The target is oxidized purine nucleoside triphosphate hydrolase.

Target sequence: MVQLTIHATLCFIIHANRVLLLKKNPGLFGAGKWNAPGGKLQPKETAEHCATREVYEETGLEVQQLRKIGTLVFFKYNKRENPDWIAHVFLTKQFHGTIKESKEGILQWYPIDQPPLDEMWEDDRYWYNHAIEGRSFRGDFYFRGDFEKLVDHKDRASRARLTIK

Starting binder: MKFSELSKEEQEKYIKALSLAAPYEEAHSVILKLYKEGEITEDEYQKYLQILDDINIAKEDAAQ

The predicted pose of the binder on its target:
Amino acid sequence: MVQLTIHATLCFIIHANRVLLLKKNPGLFGAGKWNAPGGKLQPKETAEHCATREVYEETGLEVQQLRKIGTLVFFKYNKRENPDWIAHVFLTKQFHGTIKESKEGILQWYPIDQPPLDEMWEDDRYWYNHAIEGRSFRGDFYFRGDFEKLVDHKDRASRARLTIK
Amino acid sequence: MKFSELSKEEQEKYIKALSLAAPYEEAHSVILKLYKEGEITEDEYQKYLQILDDINIAKEDAAQ
Repeated sequence: MVQLTIHATLCFIIHANRVLLLKKNPGLFGAGKWNAPGGKLQPKETAEHCATREVYEETGLEVQQLRKIGTLVFFKYNKRENPDWIAHVFLTKQFHGTIKESKEGILQWYPIDQPPLDEMWEDDRYWYNHAIEGRSFRGDFYFRGDFEKLVDHKDRASRARLTIK
Repeated sequence: MKFSELSKEEQEKYIKALSLAAPYEEAHSVILKLYKEGEITEDEYQKYLQILDDINIAKEDAAQ
């Protein structure tokens, strides 16, 4: 059986040393977990366009100057090949507009150094700081079951911190 | 000549050269476009994305 990889985006929006996160409503994938705004690529859509579109749909904000800061690759059912998800992670400090109520969940600004890790996906603790510190990164995360338990990971980031203007 | 007509070795050499020479965002856009246009398979996309990511991290470390 051919298994399709889901391509998705996450976009960290930084303002005044805070990051904007979305907690998914019950019934959605990731219900009850905080994550950066994002979603699945549409056919023929670039990752940057997807990130911009999903942020607007979920938050009402129009982001600009997106930087692709990292790549996350996720494997379910103890697989080591044929990933289930590839997430393209973006970072920006540039946006216009005001936050609108999201139909997908609750939006909240968190201090950049105090993310709600206990209410985020288990892998986030290994790569969140890379993203926020502006270090280009890649992470491969291996789960038991249908994202039930992280059992292994490989992550790496540049030693250089890049300034996000 | 279409990218898909290159041998796998030629494709990989091209991707490595692209990843070294271009800014990350430009290189990623090229690889993603090749995938969306059907010039490379999903397996090839995953491999070339890993090459790009690894080279980009190494480039940033070397610039220290």

Every structure and outcome here reflects a computer model's prediction of the interface, not a laboratory measurement.

Round 1 tested I57D. Binder I57, on helix 3, lay against target S136, F137, R156 and S158. Versus the starting design, the variant was predicted to be a far weaker binder. It could not be placed reliably, perhaps because burying a charge in place of a hydrophobic side chain is costly.

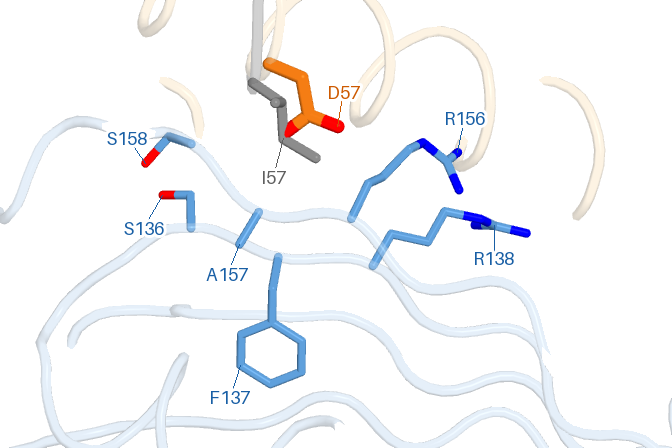
I57D overlaid on the earlier pose near target F137 and R156, with the old side chain gray, the new one orange and target residues blue. Dashes in these pictures mark polar contacts in a single prediction; the discussion ignores those that don't recur across predictions.

Round 2 tried D53N. Binder D53 hydrogen-bonded to target T71 and formed a salt bridge with R138. Once the mutation was introduced, predicted binding became far weaker. No dependable pose emerged. Asparagine keeps aspartate's size, so the missing charge was the likely cause.

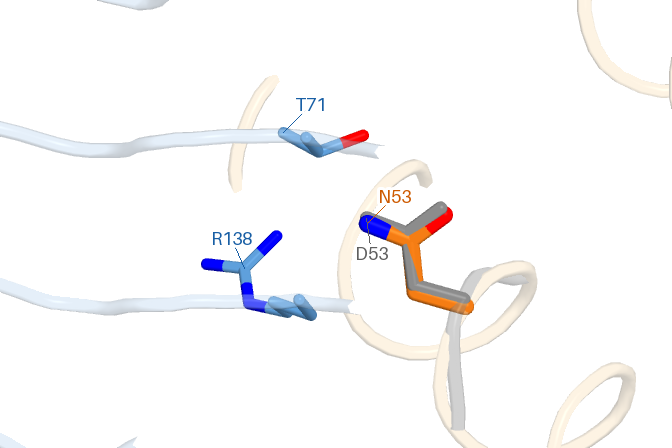
D53N overlaid on the earlier pose beside target T71 and R138.

Round 3 paired Q46N with Q50E. Binder Q46 hydrogen-bonded to target T5 and touched P83, while binder Q50 rested on target R138. The predicted outcome was a large improvement, and both mutations were kept. N46 touched target P83 and I86 and hydrogen-bonded to R138. E50 formed salt bridges with target K154 and R156, despite the nearby acidic D140. Matching this basic patch plausibly helped, though neither mutation was tested alone.

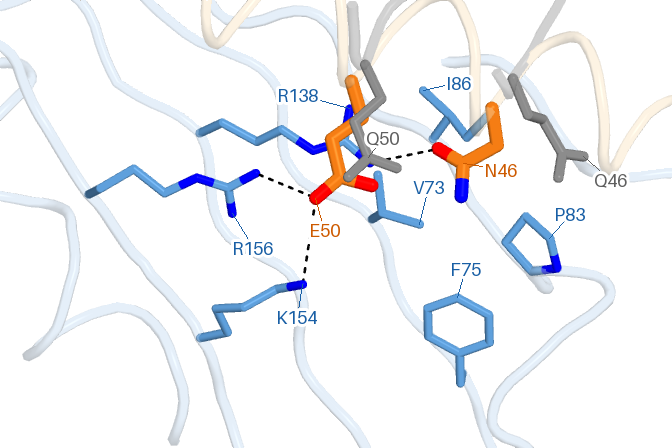
Q46N and Q50E among target P83, I86, R138, K154 and R156.

Round 4 combined Y45F and D54E. Binder Y45 lay against target H7 and I86, and binder D54 paired with target R156. With these mutations, the modelled grip was far worse. F45 kept H7 but lost I86, while E54 retained the salt bridge. Either the missing hydroxyl or the longer acid could have disturbed the fit.

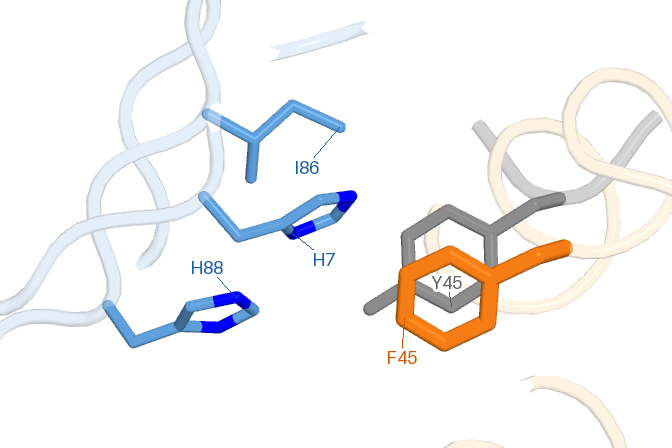
Y45F beside target H7, I86 and H88.

Round 5 introduced K36Q and N46V. Binder K36, on helix 2, grazed target K44, and binder N46 contacted target P83, I86 and R138. Versus the best design so far, this was predicted to be the stronger binder, and both mutations were kept. Q36 rested on K44 and hydrogen-bonded to the backbone of target E45, while V46 held only P83. Removing a positive charge beside K44 may have helped, but the two effects were not separated.

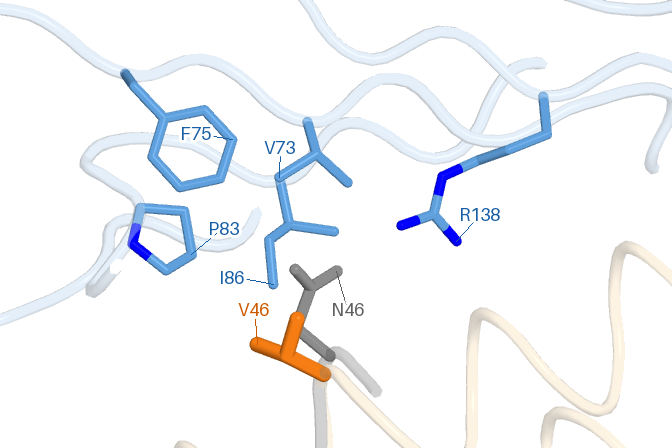
N46V near target V73, P83, I86 and R138.

Round 6 tested D53Q, at the binder aspartate that engaged target T71 and R138. Once glutamine was in place, computed binding became far weaker. The pose was uncertain, as with asparagine. Neither neutral amide could stand in, suggesting that R138 needed a negative partner here.

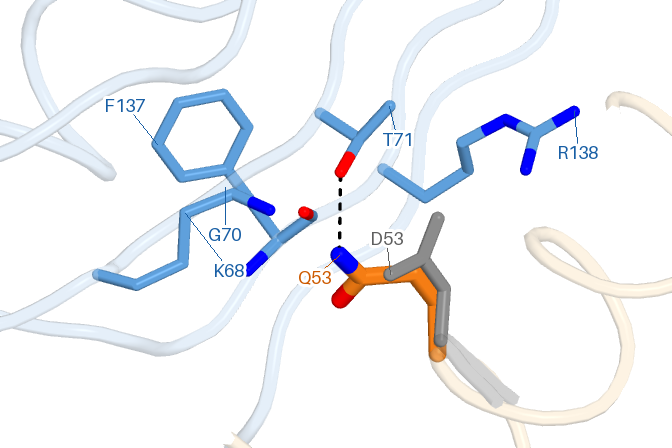
D53Q near target T71, F137 and R138.

Round 7 joined Y24F and E60Y. Binder Y24 hydrogen-bonded to target K68 and T71, and binder E60 brushed target S136, S158, A160 and L162. The predicted outcome was essentially no change, and neither mutation was kept. F24 still leaned on K68 without the hydrogen bonds, and Y60 settled against S136, S158 and L162. The added packing may have offset a loss, or both changes may have mattered little.

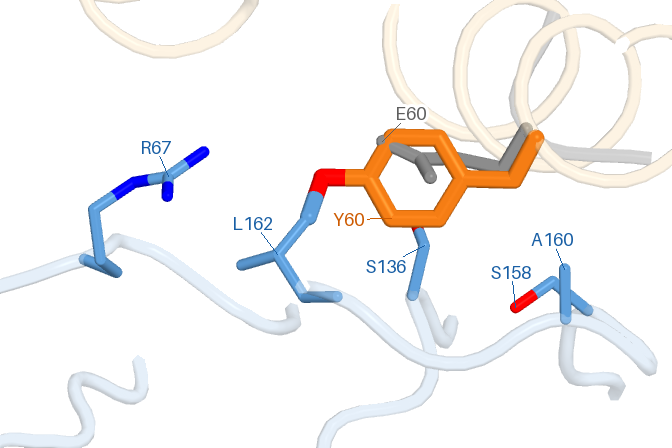
E60Y near target S136, S158 and L162.

Round 8 tried Q36D with E50N. Binder Q36 contacted target K44 and E45, while binder E50 touched target R138 and paired with R156. With these mutations, the binder was expected to grip far worse. The model found no reliable placement. Losing the acid beside the basic patch was one possible cause, though D36 could also have contributed.

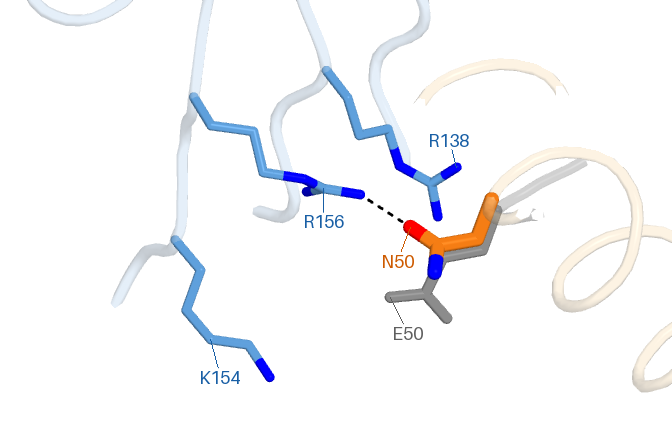
E50N beside target R138, K154 and R156.

Round 9 paired H28R with E50K. Binder H28 lay against target K68 and H88, and binder E50 faced target R138 and R156. Versus the best design so far, the variant was predicted to bind far more weakly. Its position was unresolved, but both mutations put positive charge where basic target residues had been close, making repulsion plausible.

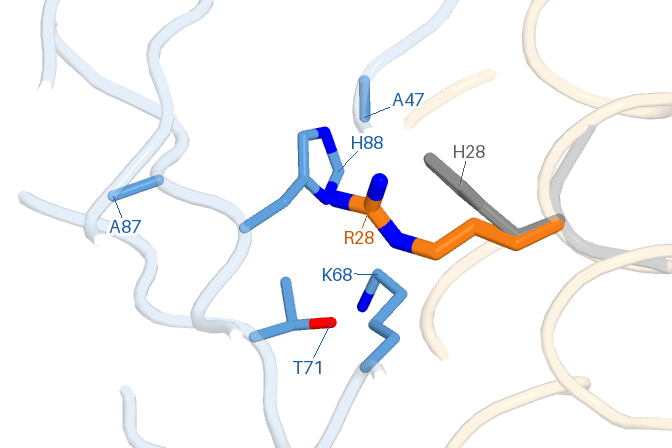
H28R overlaid on the earlier pose near target K68 and H88.

Round 10 combined E50Y and N56Y. Binder E50 formed a salt bridge with target R156, and binder N56 hydrogen-bonded to target S136. Once both tyrosines were introduced, modelled binding became much weaker. Y50 touched target R138 but made no salt bridge, and Y56 found no lasting partner. The rings apparently failed to replace the polar interactions, though their separate costs were unknown.

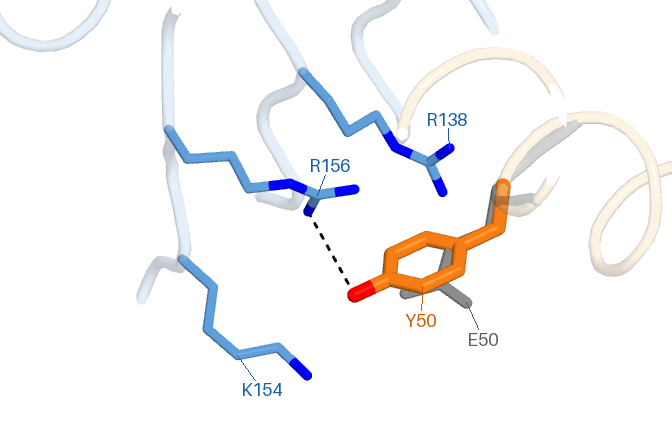
E50Y beside target R138, K154 and R156.

Round 11 tested Q36D and Q64Y. Binder Q36 engaged target K44 and the E45 backbone, and binder Q64 engaged target A160 and the R159 backbone. The computed outcome was a steep decline. D36 made no stable contact, Y64 lay on R159 and A160 without the hydrogen bond, and binder E25 lost target R67 and K68. Aspartate may have been too short at position 36, and its side chain cannot donate a hydrogen bond, but it was never tried alone.

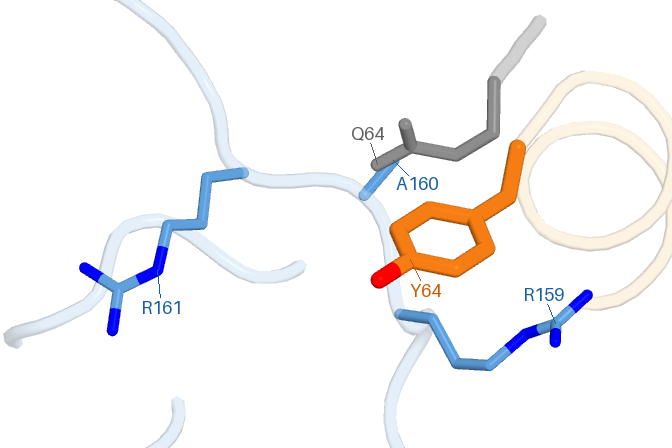
Q64Y beside target R159, A160 and R161.

Round 12 introduced L32V. Binder L32 nestled against target L41 and T46. With valine, the predicted grip was far worse. V32 had no steady partner, and binder Y24 and E25 lost contacts with target T71 and K68, respectively. Leucine's extra reach probably helped seat helix 2.

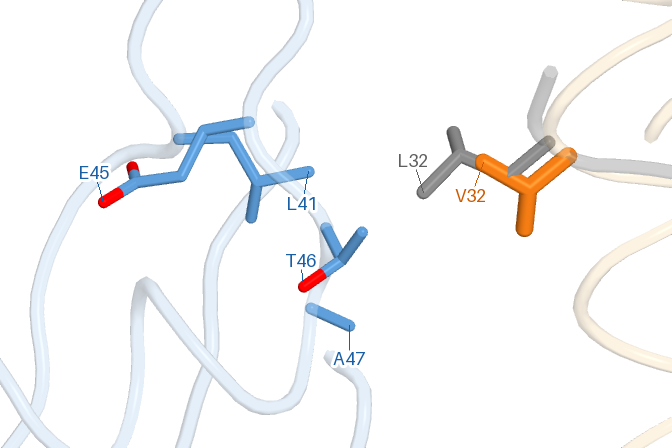
L32V near target L41 and T46.

Round 13 joined E42K and I57V. Binder E42 hydrogen-bonded to target T5 and H7, and binder I57 touched target S136, F137 and R156 through S158. Versus the best design so far, this was predicted to be the weaker binder. K42 bonded to T5 and the backbone of target Q3 but lost H7, while V57 no longer reached R156. The charge reversal, the reduced packing or both could have been responsible.

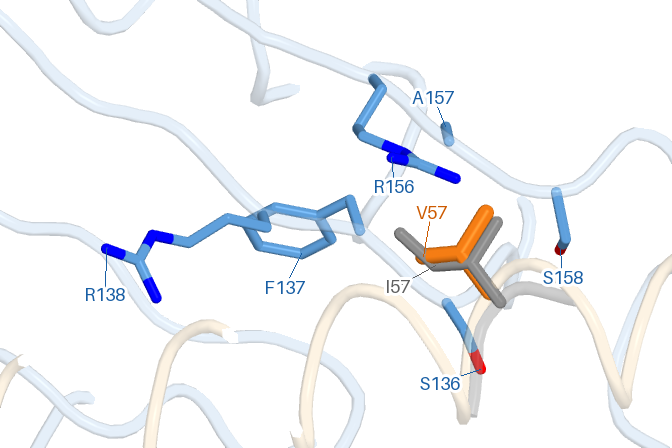
I57V among target S136, F137, R156 and S158.

Round 14 tried E42T alone, replacing the binder glutamate that bonded to target T5 and H7. Once threonine was introduced, predicted binding became tighter, and the mutation was kept. T42 sat against target T5 and P83. Binder Y35 gained a hydrogen bond to target H7, and binder D43 one to the backbone of target N82. A compact, neutral side chain may have let this region settle better.

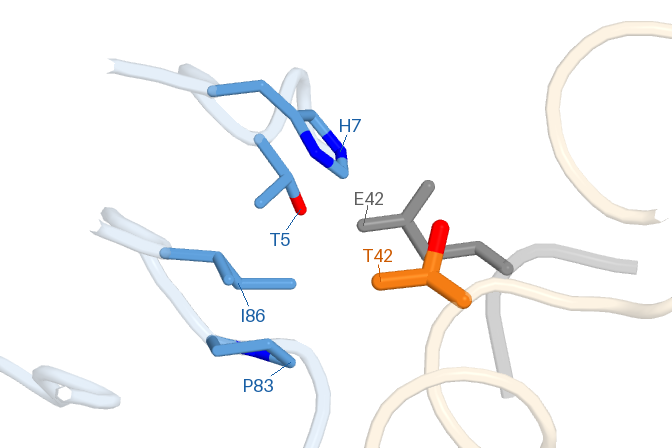
E42T near target T5, H7 and P83.

Round 15 tested I57W, where binder I57 fitted among target S136, F137 and R156 through S158. The modelled outcome was a large decline. W57 kept those neighbours and added target R138, but binder L32 lost target L41 and T46. The bulky ring probably shifted the binder, gaining local contact at the expense of helix 2.

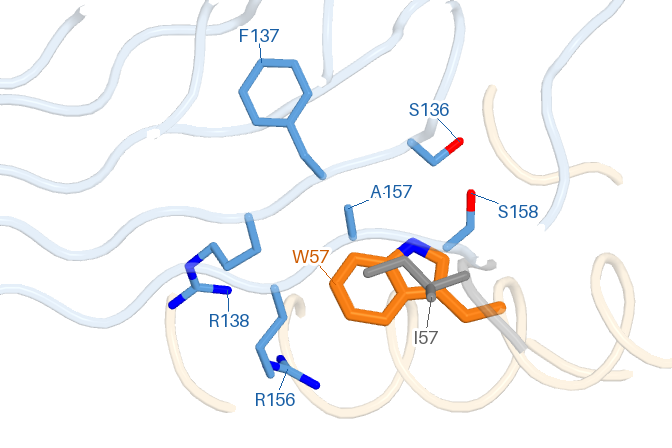
I57W among target S136, F137, R138 and R156.

Round 16 combined H28L and E37D. Binder H28 touched target K68 and hydrogen-bonded to H88, while binder E37 had no consistent partner. With these mutations, the predicted grip was better, and both were kept. L28 retained only K68, D37 formed a salt bridge with target K44, and binder L49 regained contact with target H88. The new charge pair was a plausible contributor, although its effect was not isolated.

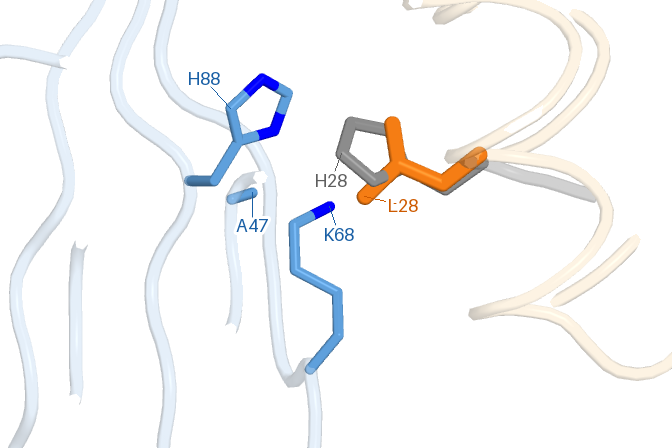
H28L near target A47, K68 and H88.

Round 17 paired S29N with E60D. Binder S29 made no lasting contact, while binder E60 paired with target R67 and hydrogen-bonded to S136 and S158. Versus the best design so far, the variant was predicted to bind about equally well, and it was not kept. N29 touched target T46, and D60 retained the glutamate's partners while adding a salt bridge with target R161. The contacts alone did not explain why these additions brought no gain.

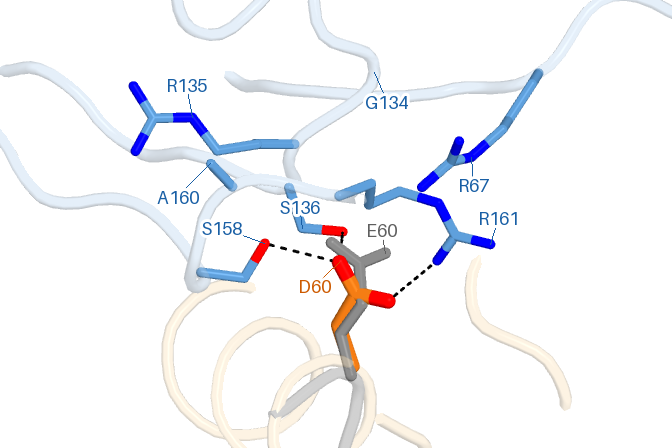
E60D near target R67, S136, S158 and R161.

The best design overall carried H28L, K36Q, E37D, E42T, Q46V and Q50E, and was predicted to bind far better than the starting design.

Final binder: MKFSELSKEEQEKYIKALSLAAPYEEALSVILKLYQDGEITTDEYVKYLEILDDINIAKEDAAQ

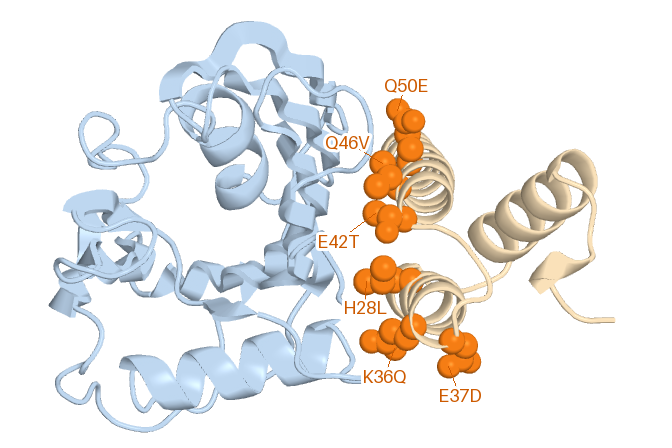
The final complex, with the target pale blue, the binder pale orange and side chains that differ from the start as orange spheres.

The predictions favored an acidic face on binder helix 3, with E50, D53 and D54 meeting target R138, K154 and R156. The evidence was clearest for D53. They also favored medium-sized hydrophobic side chains at two binder positions: isoleucine at 57, against target F137 and its neighbours, and leucine at 32, against target L41 and T46. Compact threonine suited position 42. Binder L28, Q36, D37, Y45, V46 and N56 were supported only by paired mutations, while position 60 appeared tolerant. The changes to avoid, by these predictions, were neutralizing D53, shortening L32 and placing an acid or a bulky ring at 57, and probably also removing the acid at 50 or putting aspartate at 36.